# Substitutions in a minibinder against sirohydrochlorin cobaltochelatase

The binder covered a surface of Pigmentiphaga sirohydrochlorin cobaltochelatase formed by a largely nonpolar helix near the C-terminus, a helix bearing tryptophan and charged residues, and neighboring loops. The binder had 86 residues and three helices. All structures and binding outcomes described here were predicted computationally, not measured.

Target sequence: MSGRPDMRDETDITAGLDVPAANDMTDVSDAATAQGANPRAMILFAHGARDPRWAEPLHRLADSVRAREPGLPVAIAFLELMTPTLQDAVDMLAAQGARQVDLLPVFWSGAGHVVRDLPDMLRAAQSRHPGMRVRVLPVLSDLPGVLDAVAAAAIDLARTDIHDA

Starting binder: GDEDAEEIVELVFEAMEQAIEELEDENDNKLPFLDYEAFDDPRDYLFEMLLFALDNPDEDPELLEFVKEFRRLFQEKMKERAKKSQ

Here is the predicted structure of the unmutated complex.
Amino acid sequence: MSGRPDMRDETDITAGLDVPAANDMTDVSDAATAQGANPRAMILFAHGARDPRWAEPLHRLADSVRAREPGLPVAIAFLELMTPTLQDAVDMLAAQGARQVDLLPVFWSGAGHVVRDLPDMLRAAQSRHPGMRVRVLPVLSDLPGVLDAVAAAAIDLARTDIHDA
Amino acid sequence: GDEDAEEIVELVFEAMEQAIEELEDENDNKLPFLDYEAFDDPRDYLFEMLLFALDNPDEDPELLEFVKEFRRLFQEKMKERAKKSQ
Repeated sequence: MSGRPDMRDETDITAGLDVPAANDMTDVSDAATAQGANPRAMILFAHGARDPRWAEPLHRLADSVRAREPGLPVAIAFLELMTPTLQDAVDMLAAQGARQVDLLPVFWSGAGHVVRDLPDMLRAAQSRHPGMRVRVLPVLSDLPGVLDAVAAAAIDLARTDIHDA
Repeated sequence: GDEDAEEIVELVFEAMEQAIEELEDENDNKLPFLDYEAFDDPRDYLFEMLLFALDNPDEDPELLEFVKEFRRLFQEKMKERAKKSQ
């Protein structure tokens, strides 16, 4: 899927001529160097639950990431009880051409065994796709700004009449 | 700063645990939306519970009751914290 740069059609009219400033100007149009970059993607990984409503916050988080980074493929994955599984998500992103996959654990803390095992689990899922690189991002409580945002949201919730929503 | 936010989030988790305990006592020990036994760290469960409650107040009366009780308890803890800061 990677390979169609957004090039002006066949009219690359400035590339071959010695216009004195042209070389500097063509650097601005180097969307083609973005083709040399490894296509990136993100997995939002959560535990899963029997009640499907528990996936709703993940979908909203995915939408928020997409709104901020419109070209970034985002997949959701669950450890158990729900689909997609981690393997499903990795396979799907690989089929879309992803070469660098960051996994965000939607877990507050790193104290549990799931978070400790995630790098090995992700590498096992990646092993079907040898050209892909993978990495596990920090848990939510270790991300910059997340503690402040959660505290502010909690204070707002405590002050807001929930019934009006 | 970070120390204030961490303390406030700890109070959030304490209020949520207390709200769950009080409502389970009133509802013969089990709330139908709670599946916390699936998590190996209660803070991860409580955090997902918070995310769920913040963004999706629906027609589930027990979820709404949980949010009300959590809010009441969290407000009490915040008041106690403010007194200690004076």

Each design made substitutions in the baseline, the best binder so far, and was compared with it.

## 1. Arginine 71 to phenylalanine, phenylalanine 74 to tyrosine

In binder helix 3, Arg71 touched target Leu157 and Ala158 and hydrogen-bonded to the Thr160 backbone, while Phe74 covered target Ala154, Ile155 and Ala158. The substitutions were predicted to be very harmful and were dropped. No reliable pose emerged, leaving the cause unresolved.

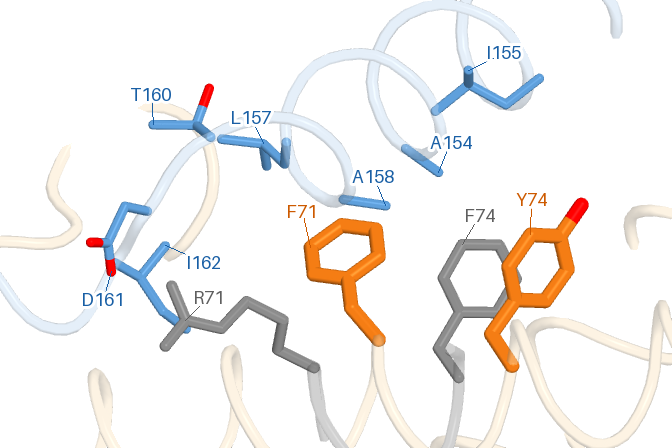
Binder substitutions to Phe71 and Tyr74 near target Ala154, Ile155 and Ala158, with old side chains gray, new ones orange and target residues blue. Only one of the repeated predictions is pictured each time, with dashes for its possible hydrogen bonds; the text counts only contacts that most of the models share.

## 2. Methionine 78 to tyrosine

Met78, in binder helix 3, rested on target Ile155. Tyrosine was predicted to be harmless but was not kept. It also reached target Ala158, a contact that apparently added little.

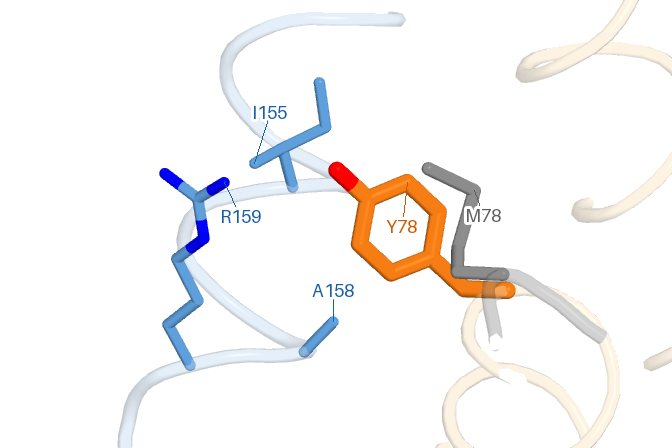
Binder methionine 78 to tyrosine, beside target Ile155 and Ala158.

## 3. Aspartate 55 to glutamine, asparagine 56 to tyrosine

At the end of binder helix 2, Asp55 formed a salt bridge with target Arg60, and the adjoining Asn56 hydrogen-bonded to target Glu56. Predicted stability was essentially unchanged, and the baseline stayed. Both replacements touched the same partners without those polar bonds, suggesting the bonds were dispensable.

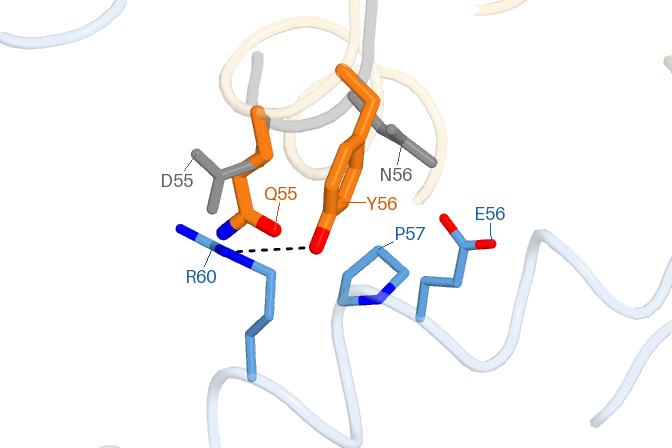
Binder substitutions to Gln55 and Tyr56, near target Glu56 and Arg60.

## 4. Phenylalanine 13 to leucine

Phe13, in binder helix 1, lay against target Trp108. Leucine was predicted to destabilize the complex and was rejected. It made no consistent target contact, and binder Leu51 lost target Pro57. Reaching the tryptophan probably required the longer aromatic side chain.

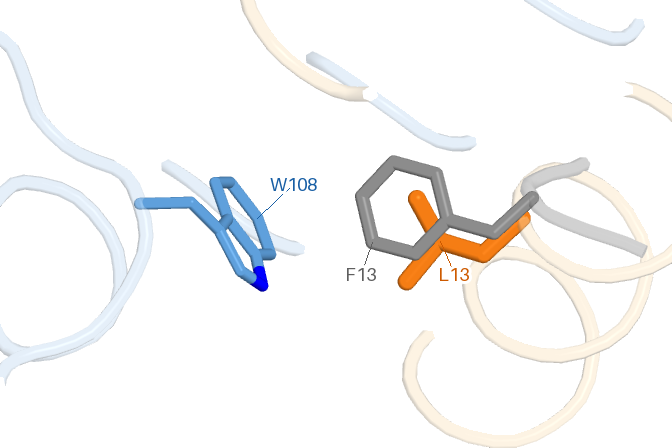
Binder phenylalanine 13 to leucine, with target Trp108.

## 5. Aspartate 35 to glutamate

Binder loop residue Asp35 formed a salt bridge with target Arg50. The substitution, predicted to be harmless, was not adopted. Glutamate instead touched target Ala49 and Arg50 and hydrogen-bonded to the latter's backbone, apparently an even trade.

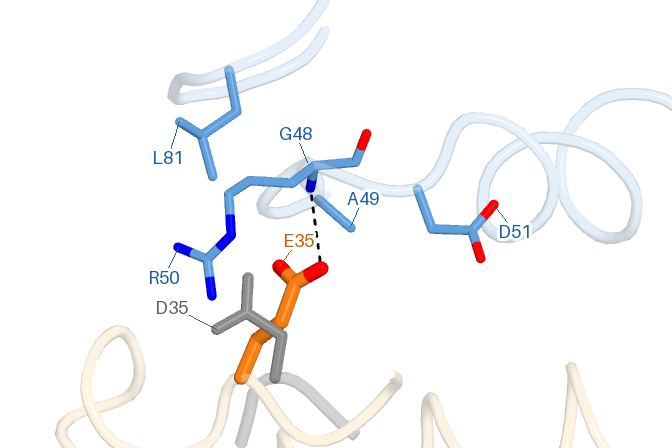
Binder aspartate 35 to glutamate, near target Ala49 and Arg50.

## 6. Phenylalanine 39 to tyrosine

In the same binder loop, Phe39 leaned on target His47. Tyrosine was predicted to be helpful, and this design became the baseline. The ring still met His47, so the contacts did not explain the gain.

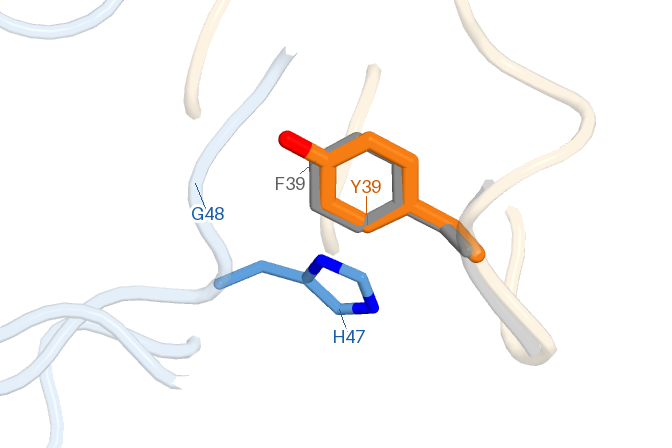
Binder phenylalanine 39 to tyrosine, beside target His47 and Gly48.

## 7. Phenylalanine 13 to tyrosine, arginine 71 to tryptophan

Binder Phe13 contacted target Trp108, while binder Arg71 now touched target Leu157 and Thr160 and hydrogen-bonded to the Leu157 backbone. The pair was predicted to destabilize the complex greatly and was discarded. The binder could not be placed with confidence. As in design 1, position 71 had received a bulky aromatic ring, a possible but unisolated cause.

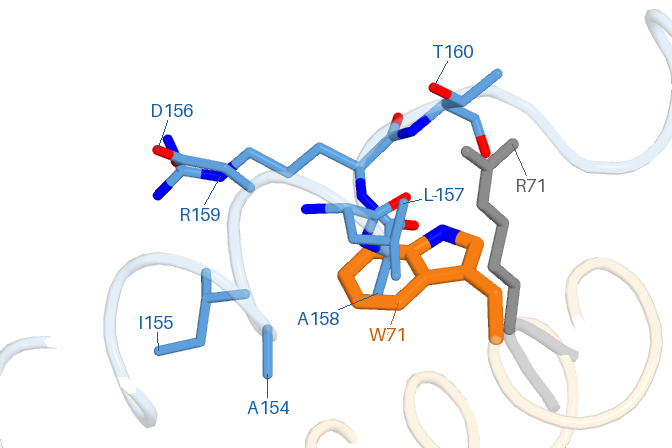
Binder arginine 71 to tryptophan, overlaid on the earlier pose near target Leu157 and Thr160.

## 8. Leucine 34 to alanine, alanine 38 to aspartate

In the binder loop, Leu34 had no lasting target contact, and Ala38 made a backbone hydrogen bond to target His47. Predicted to stabilize the complex, both substitutions entered the baseline. Asp38 kept that bond and added a salt bridge to target Arg50. Binder Ala34 and Phe33 met target Trp54, and binder Asp40 gained a hydrogen bond to the backbone of target Val114. Charge pairing, closer seating of the loop, or both may have contributed.

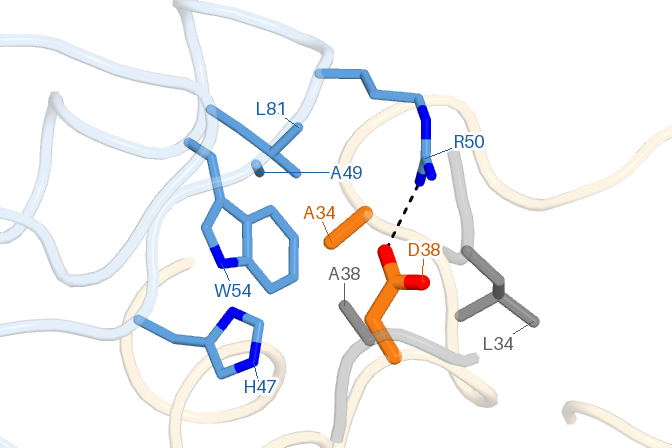
Binder substitutions to Ala34 and Asp38, near target His47, Arg50 and Trp54.

## 9. Valine 12 to threonine, leucine 50 to phenylalanine

Val12, in binder helix 1, touched target Ala154, and Leu50, in helix 2, only grazed target Val150. The combination was predicted to be helpful and was carried forward. Thr12 retained its contact, Phe50 spread across target Val150, Ala153 and Ala154, and binder Arg43 reached target Trp108. The ring plausibly filled space above the small alanines, although neither substitution was tested alone.

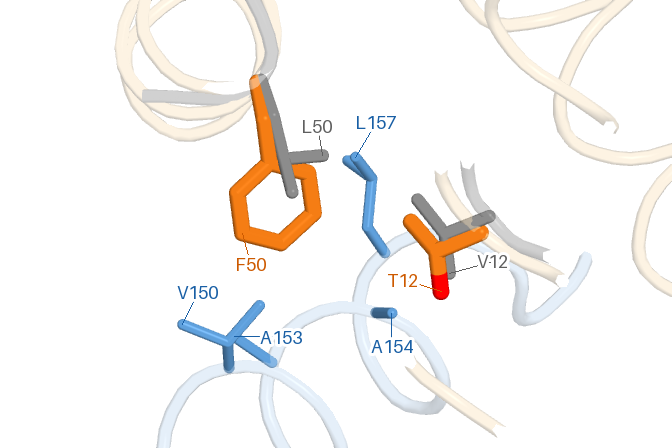
Binder substitutions to Thr12 and Phe50, with target Val150, Ala153 and Ala154.

## 10. Asparagine 56 to phenylalanine

In this baseline, binder Asn56 had no persistent target partner. Phenylalanine was predicted to be neutral and was not retained. It found no partner either, which probably left its nonpolar surface unused.

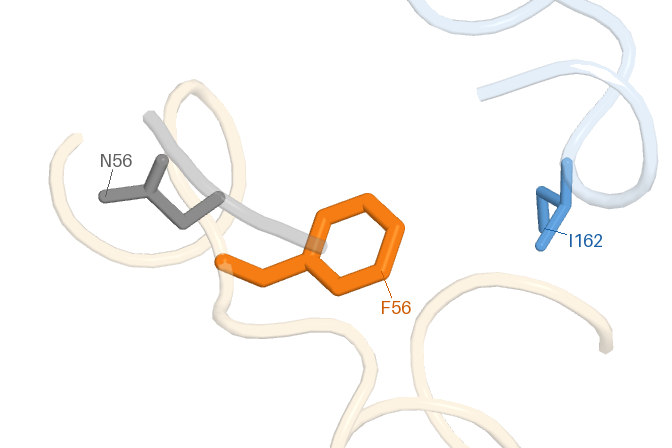
Binder asparagine 56 to phenylalanine, with target Ile162.

## 11. Phenylalanine 13 to tyrosine, phenylalanine 52 to methionine

Binder Phe13 met target Trp108, and Phe52, in binder helix 2, covered target Arg53, Trp54 and Pro57. Together the substitutions were predicted to be harmless, leaving the baseline in place. Both residues kept their partners, although binder Ala34, Tyr39 and Glu48 lost interactions with target Trp54. Tolerance of Tyr13 here pointed to Trp71 as the likelier problem in design 7.

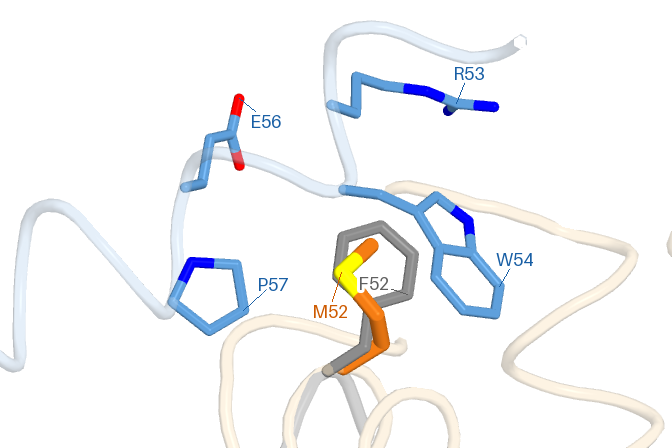
Binder phenylalanine 52 to methionine, beside target Arg53, Trp54 and Pro57.

## 12. Arginine 71 to isoleucine

Binder Arg71 hydrogen-bonded to the backbone of target Leu157 and touched Ala158. Predicted stability hardly moved, so arginine stayed. Isoleucine exchanged the bond for nonpolar contact with target Ala158 and Ile162, suggesting that losing arginine did not by itself explain designs 1 and 7.

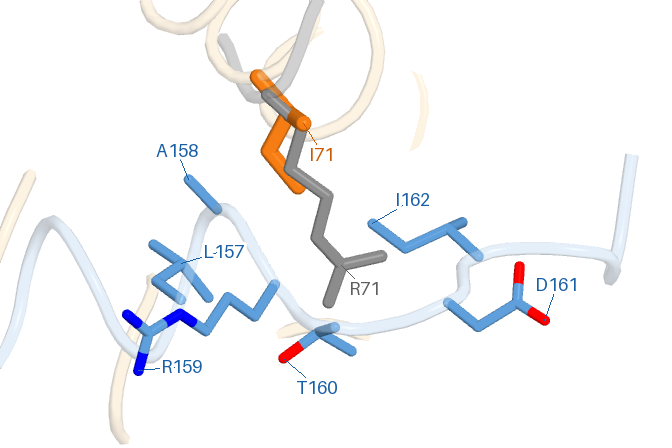
Binder arginine 71 to isoleucine, near target Leu157, Ala158 and Ile162.

## 13. Phenylalanine 47 to lysine, aspartate 60 to glutamate

Phe47, in binder helix 2, sat against target Trp108 and Leu140, while binder loop residue Asp60 formed a salt bridge with target Arg53. This design was predicted to be severely destabilized and was rejected. Glu60 preserved the bridge. Lys47 hydrogen-bonded to the backbone of target Val106 and lay among Phe107, Trp108 and Leu140. Burying a charge there was the likely, though unisolated, cause.

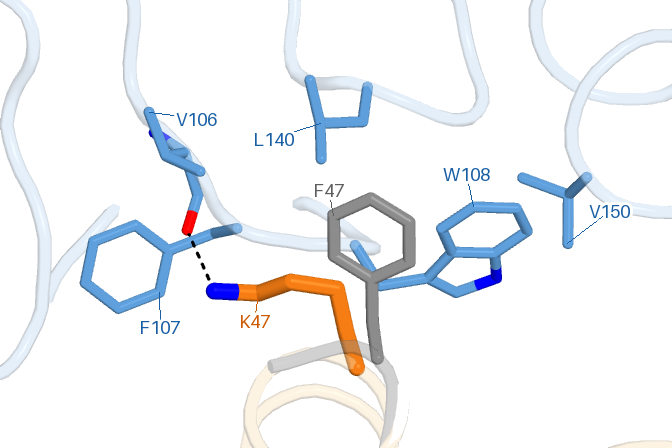
Binder phenylalanine 47 to lysine, among target Val106, Phe107, Trp108 and Leu140.

## 14. Glutamate 48 to histidine

Glu48, in binder helix 2, touched and hydrogen-bonded to target Trp54. Histidine was predicted to be harmless and was not kept. It stayed against the tryptophan and bonded to its backbone, apparently an equivalent arrangement.

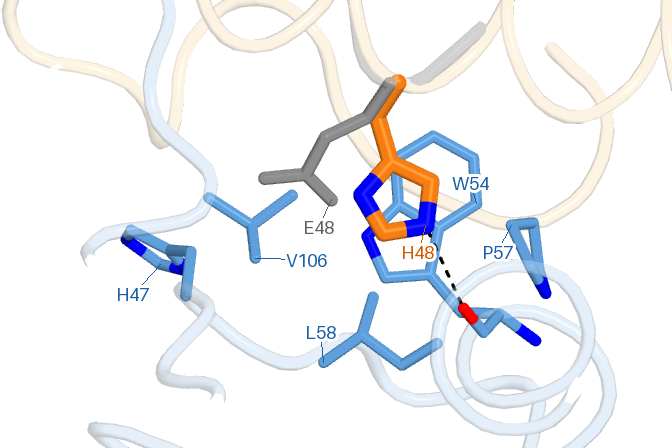
Binder glutamate 48 to histidine, near target His47, Trp54 and Pro57.

## 15. Alanine 5 to phenylalanine

Ala5, in binder helix 1, fitted against target Leu147 and Asp148. The substitution was predicted to be harmful, and alanine remained. The ring also reached target Ala151, but binder Arg71 lost its bond to target Leu157. The extra bulk may have shifted the binder along the target helix.

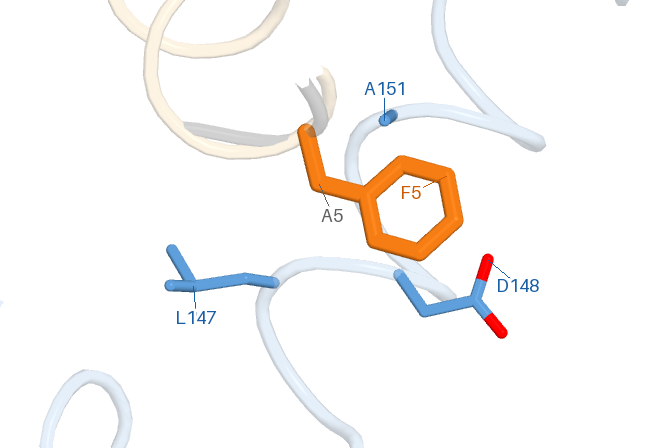
Binder alanine 5 to phenylalanine, beside target Leu147, Asp148 and Ala151.

## The final binder and the target's preferences

Design 9 was the best overall, with a predicted complex far more favorable than the starting one. It carried the new residues Thr12, Ala34, Asp38, Tyr39 and Phe50.

Final binder: GDEDAEEIVELTFEAMEQAIEELEDENDNKLPFADYEDYDDPRDYLFEMFLFALDNPDEDPELLEFVKEFRRLFQEKMKERAKKSQ

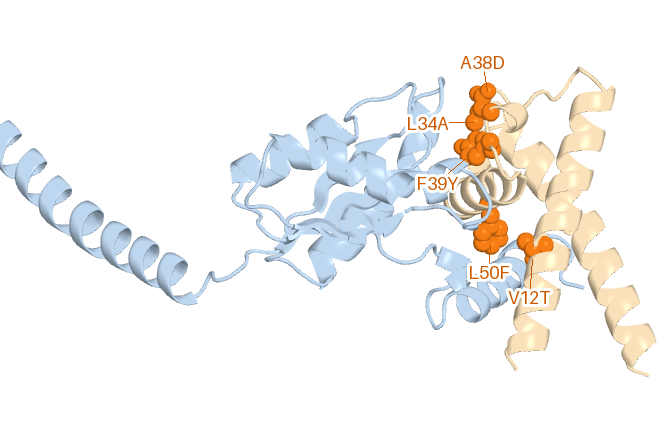
The final complex, with the target pale blue, the binder pale orange and side chains that differ from the start as orange spheres.

The predictions favored aromatic binder residues at 13 and 47 against target Trp108. Along the target helix from Leu147 to Ala158, they favored a small residue at binder position 5 and Phe50 together with Thr12, with Phe74 left in place. In the binder loop, they favored Tyr39 beside target His47, and the pairing of small Ala34 with acidic Asp38 near target Trp54 and Arg50. Binder Asp40 and Asp44 hydrogen-bonded to the target backbone between Trp108 and Val114 but were never varied.

The substitutions tried at binder positions 35, 48, 52, 55, 56 and 78 made little predicted difference, so an added contact did not guarantee a gain. The predictions argued against leucine at 13 and a large ring at 5. Less directly, from paired substitutions, they disfavored a charge at 47 and aromatic rings at 71, where arginine and isoleucine both served.